Substitutions in a nanobody against a Nocardia nuclear transport factor 2 family protein

The starting design is a nanobody that sets all three CDR loops against a nuclear transport factor 2 family protein from Nocardia.

Target: MSVVPEEVQALLDKQSIREQIVRLARGEDRRDAVAITASFWKDATTDFGIFSGSFDDYLNWVVPGSPAVILTQHMLGQTLVELDGDIGLAETYVDAYHRVDMGEGERDISLGGRYLDRFERRDGQWRIAKRTMLYDWVREGGDAADWSKGILGAELTGRRYIGRTSGDHSATFFGTRASS

Starting design: DVQLVESGGGLVQPGGSLRLSCAASGRSVKYLTTGWFRQAPGKEREFVVAIYPNGNTKDAVSLEGRFTISRDNAKNTVYLQINSLRPEDTAVYYCASDQGFFLLSREGRVAKGYWGQGTLVTVSS

Numbering is sequential along each chain, not by antibody convention. CDR1 lies by the target's helical D57 and N60, CDR2 follows its G49–F51 loop, and CDR3 spans its S66 loop and neighbouring strands. Every structure and binding verdict here is predicted, not measured. Each mutant is made from, and compared with, the reference, the best design so far.

1. Q: The binder's Y31, in CDR1, hydrogen-bonds to target D57 and rests against D57 and N60. What does Y31→F do?

A: The modelled interface holds level, and the reference stays. Phenylalanine loses the hydrogen bond but lies against target F51, D57, N60 and W61, suggesting that ring packing can stand in for the hydroxyl.

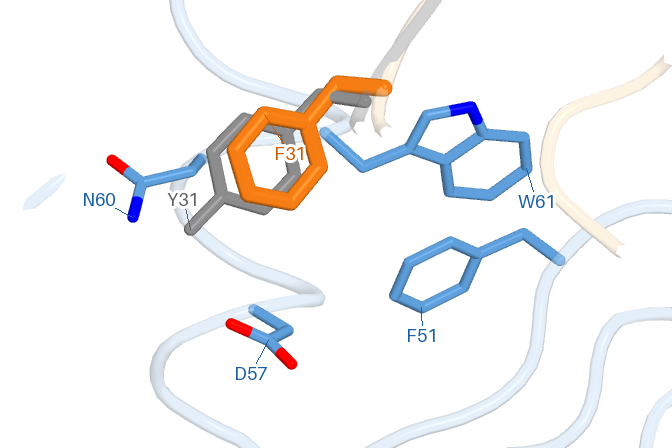
Y31→F beside target F51, D57, N60 and W61, with the old side chain gray, the new one orange and target residues blue. These views use one predicted model apiece and draw its polar contacts as dashes; the text counts only contacts that most of the models share.

2. Q: In CDR3, G100 grazes target I50 and S66, F102 sits against target V69, H98, V100 and I109, and A111 meets target M102. How do G100→T, F102→M and A111→D fare together?

A: The mutant underperforms badly in silico and is dropped. No reliable pose emerges. Losing a ring or placing a charge beside methionine could each hurt, but the causes cannot be separated.

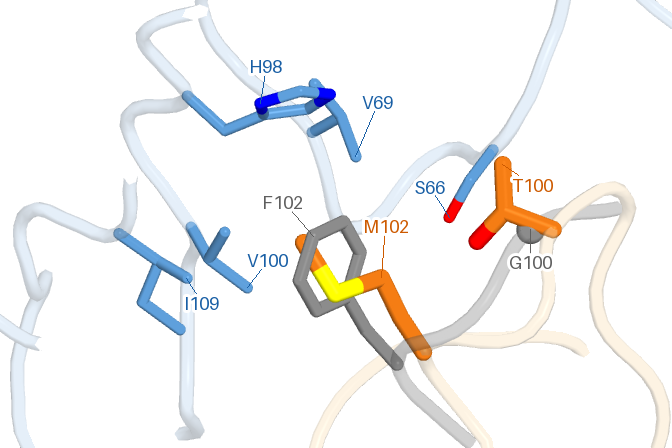
F102→M and G100→T with target S66, V69, H98, V100 and I109.

3. Q: CDR2's P53 leans on target F51. What follows from P53→W?

A: The modelled interface deteriorates sharply, leaving the reference in place. The binder cannot be positioned confidently, perhaps because tryptophan is too large for this spot.

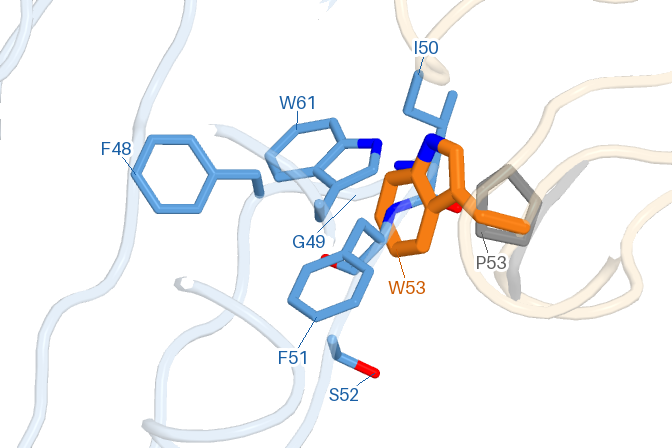
P53→W laid onto the earlier pose, with target F48, G49, I50, F51, S52 and W61.

4. Q: CDR1's K30 forms a salt bridge with target D57. In CDR3, F101 contacts target I50, L111 and Y135, and Y114 covers target P67. What about K30→H, F101→Y and Y114→W?

A: This mutant outperforms in silico and becomes the reference. Y101 keeps the old packing, adds target W61 and hydrogen-bonds to Y135. W114 stays on P67, while H30 gives up the salt bridge. The binder's Y31 gains a hydrogen bond to N60, and its Q99 gains a backbone bond with S66. The tyrosine hydroxyl plausibly helps, though no substitution is isolated.

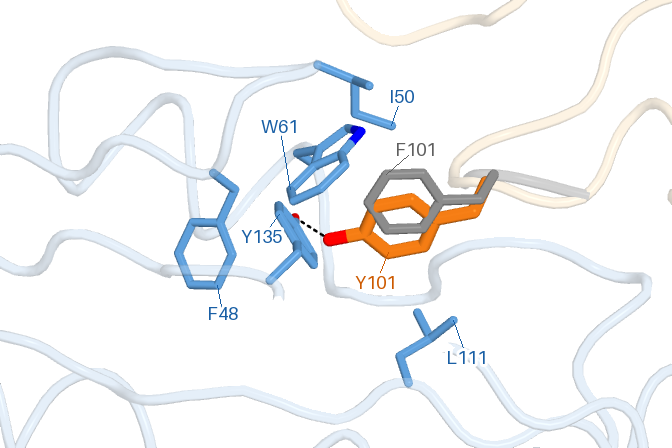
F101→Y among target F48, I50, W61, L111 and Y135.

5. Q: CDR3's S105 only brushes target M102 and E140. What is the effect of S105→V?

A: Little changes in silico, so serine remains. Valine does pack against M102, but that contact apparently adds little.

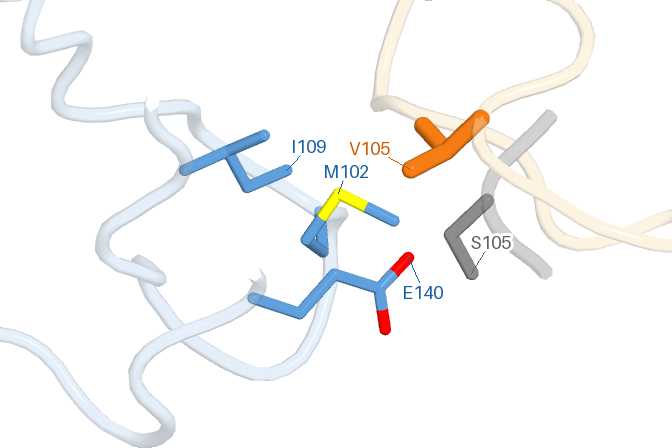
S105→V near target M102, I109 and E140.

6. Q: The binder's Y31 now contacts target F51, D57, N60 and W61. In CDR3, R106 pairs with target E140, and K112 bonds backbone to backbone with target D101. How do Y31→R, R106→K and K112→I perform?

A: They underperform by a wide margin in silico and are set aside. R31 makes a salt bridge with D57 but loses the ring's packing. K106 stays against E140 without a salt bridge, and I112 loses D101. The new charge pair seemingly cannot offset these combined losses.

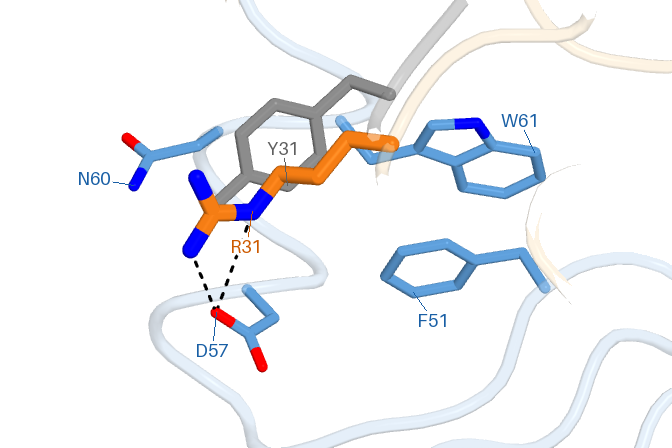
Y31→R with target F51, D57, N60 and W61.

7. Q: The binder's R106 lies against target E140 and forms a salt bridge with it. What happens with R106→F?

A: The modelled interface improves, and F106 is carried into the new reference. The ring packs against target M102, I109 and E140. Covering this largely nonpolar patch is probably worth more than a charge pair that must compete with water.

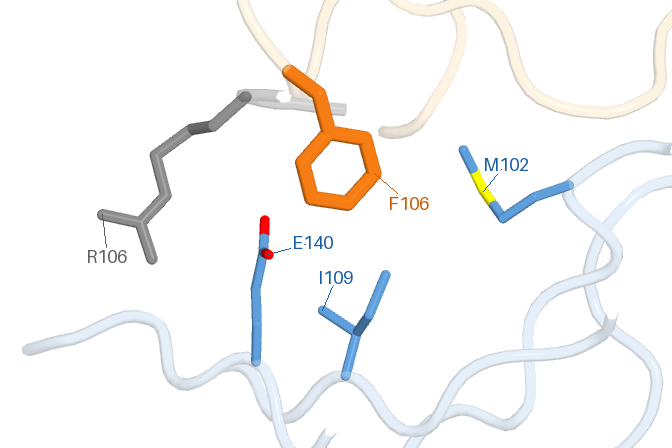
R106→F with target M102, I109 and E140.

8. Q: CDR2's N54 hydrogen-bonds to the backbone of target G49 and I50. The binder's F106 covers target M102, I109 and E140, and its W114 covers P67. What comes of N54→F, F106→Y and W114→Y?

A: A steep deterioration of the modelled interface rules the mutant out. It has no dependable pose. Y114 was tolerated at the start, so suspicion falls on the other substitutions, particularly F54, whose side chain cannot hydrogen-bond to the target loop.

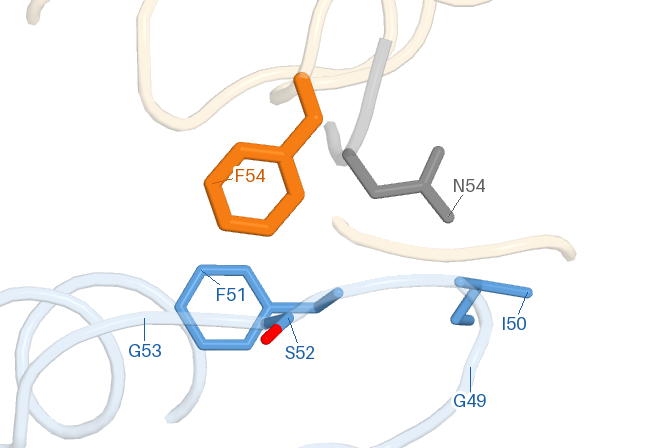
N54→F beside target G49, I50, F51, S52 and G53.

9. Q: The binder's F102 nestles among target V69, H98, V100 and I109. How does F102→E fare?

A: It underperforms severely in silico, and phenylalanine stays. No trustworthy pose is found. A carboxylate would likely shed water here with little compensation from its mostly hydrophobic neighbours.

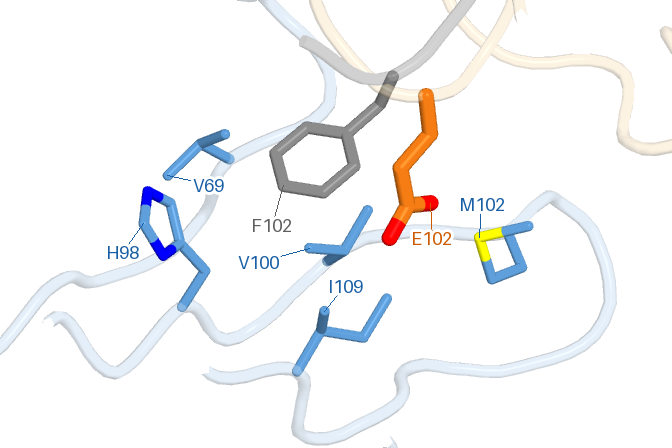
F102→E laid onto the earlier pose, with target V69, H98, V100, M102 and I109.

10. Q: The binder's Y101 contacts target I50, W61, L111 and Y135, hydrogen-bonding to the last. What does Y101→P do?

A: The modelled interface deteriorates, so tyrosine is kept. Proline merely skims I50, presumably being too short to fill the ring's space.

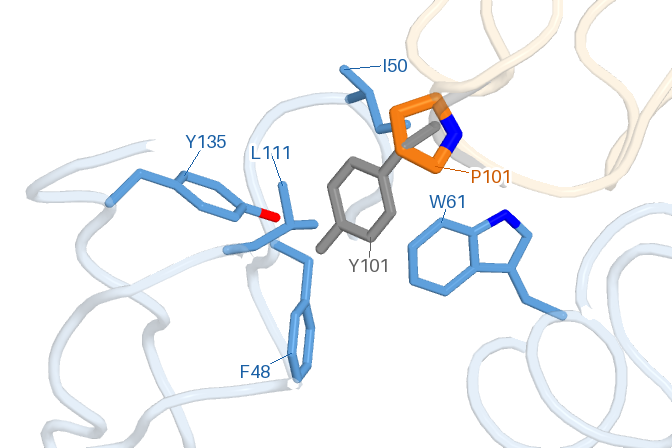
Y101→P with target F48, I50, W61, L111 and Y135.

11. Q: The binder's P53 still rests on target F51. What about P53→G?

A: The mutant underperforms in silico and is not retained. Glycine hardly reaches target I50 or F51 and may loosen CDR2. Taken with the tryptophan result, this suggests a preference for a compact side chain.

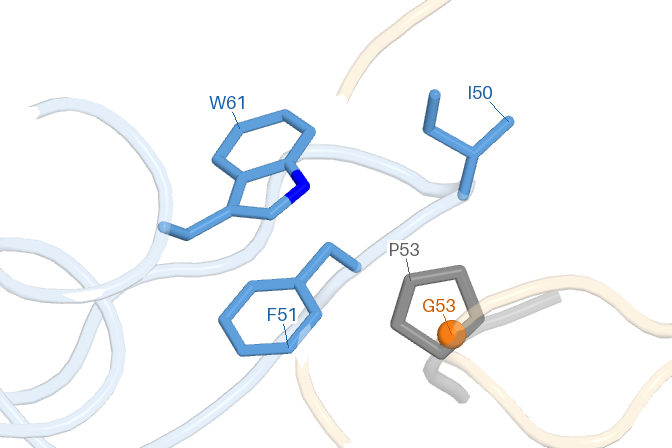
P53→G near target I50, F51 and W61.

12. Q: CDR2's Y52 touches target I50, the binder's Y101 reaches I50, W61, L111 and Y135, and its W114 meets P67. How do Y52→F, Y101→P and W114→Y combine?

A: The modelled interface deteriorates greatly, and the reference stands. F52 makes no consistent contact, P101 retains only I50, and Y114 remains on P67. The binder's Y31 also loses W61 and its bond to N60. The decline exceeds that of Y101→P alone, so the other substitutions probably contribute.

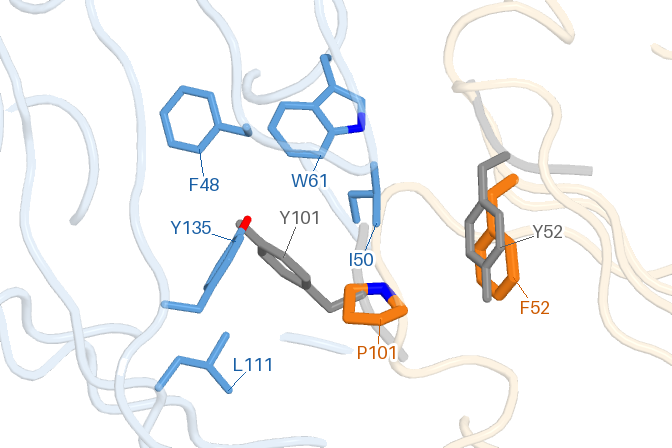
Y101→P and Y52→F with target F48, I50, W61, L111 and Y135.

13. Q: The binder's Y31 packs against target F51, D57, N60 and W61 and hydrogen-bonds to D57 and N60. What is the result of Y31→S?

A: Serine underperforms in silico, so Y31 remains. The short side chain scarcely meets F51 and W61 and makes neither hydrogen bond. Since phenylalanine was tolerated earlier, the ring seems to be what counts.

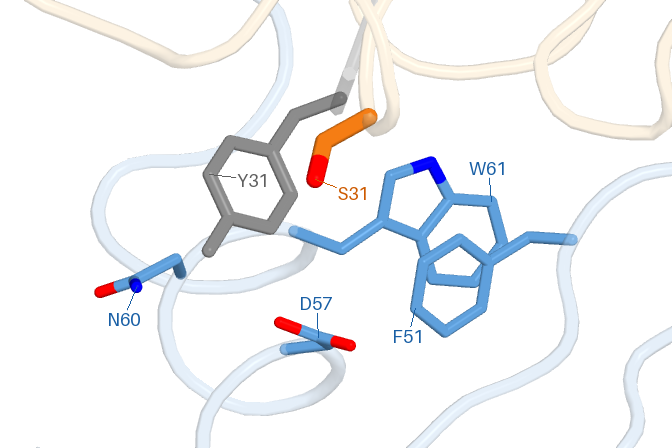
Y31→S with target F51, D57, N60 and W61.

14. Q: In CDR3, Y101 sits among target I50, W61, L111 and Y135, R109 lies near the like-charged target R107, and V110 grazes target M102. What follows from Y101→W, R109→I and V110→I?

A: The mutant falls far behind in silico and is discarded. Its pose is unresolved. Tryptophan may overfill the tyrosine's site, but either isoleucine could also be responsible.

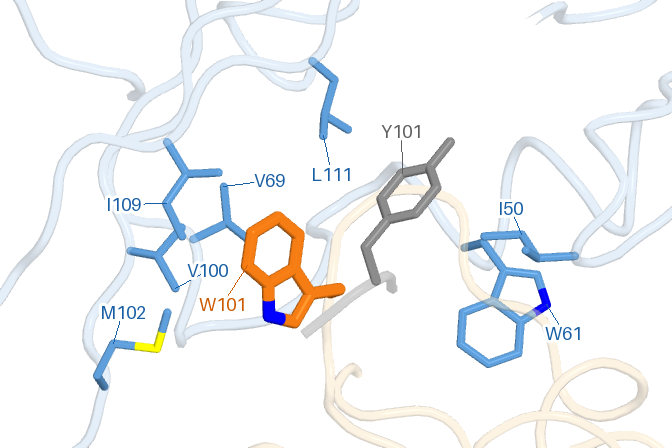
Y101→W with target I50, W61, V69, V100, M102, I109 and L111.

15. Q: The binder's G100 lightly touches target I50 and W61, its R109 neighbours target R107, and its A111 contacts target M102. How do G100→L, R109→H and A111→V fare?

A: The modelled interface deteriorates markedly, and none is kept. L100 reaches target S66 and V69, but H109 only brushes E140 and V111 loosens from M102. The binder also loses Q99's backbone bond with S66 and Y101's hydrogen bond to Y135. Added bulk may shift CDR3, outweighing any relief of charge repulsion.

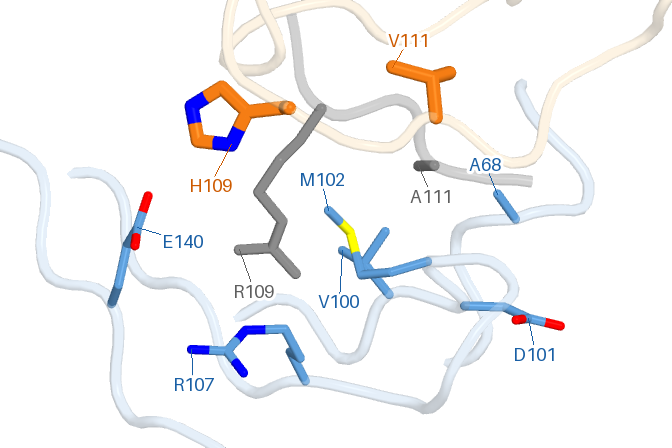
A111→V and R109→H with target A68, V100, D101, M102, R107 and E140.

16. Q: CDR3's D98 hydrogen-bonds to target S66. What does D98→E do?

A: The two designs are about even in silico, and aspartate stays. Glutamate preserves the hydrogen bond, so either length seems to serve, despite some changes in other contacts.

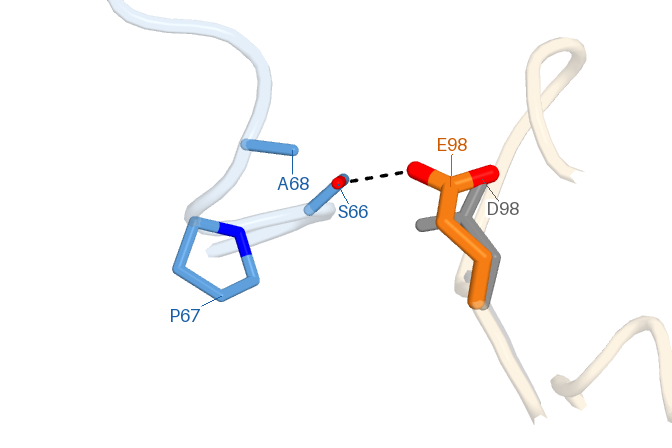
D98→E beside target S66, P67 and A68.

The best design overall is mutant 7, carrying K30→H, F101→Y, R106→F and Y114→W. It outperforms the start in silico, and its interface is predicted with confidence.

Final design: DVQLVESGGGLVQPGGSLRLSCAASGRSVHYLTTGWFRQAPGKEREFVVAIYPNGNTKDAVSLEGRFTISRDNAKNTVYLQINSLRPEDTAVYYCASDQGYFLLSFEGRVAKGWWGQGTLVTVSS

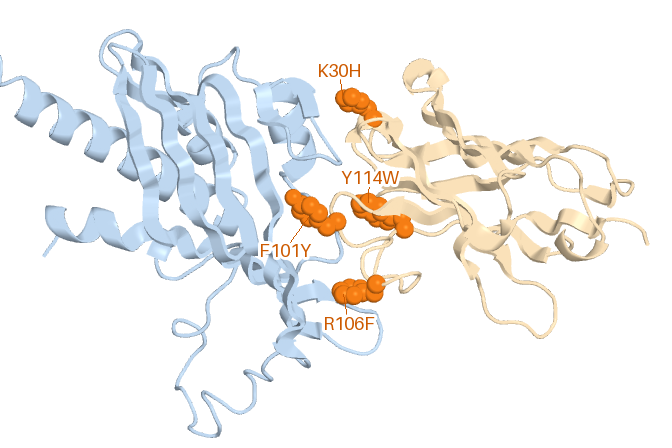
The whole final complex, with the target pale blue, the binder pale orange and side chains that differ from the start as orange spheres.

For this target, the predictions favor aromatic rings on nonpolar patches. On the binder, that means tyrosine or phenylalanine at 31 against target F51 and W61, tyrosine at 101 between target I50, W61, L111 and Y135, phenylalanine at 102 by target V69, V100 and I109, and phenylalanine at 106 over target M102 and I109. The modelled pose also uses a compact proline at 53, a ring at 114 on target P67, and hydrogen bonds from the binder's N54, D98, Q99 and K112, mostly to target backbone.

The predictions disfavor shrinking binder positions 31 or 101, a negative charge at 102, and tryptophan or glycine at 53. Enlarging the binder's G100 or A111 and replacing its N54 look risky, though these were tested only in combinations. Salt bridges from binder positions 30 and 106 appear dispensable in the models.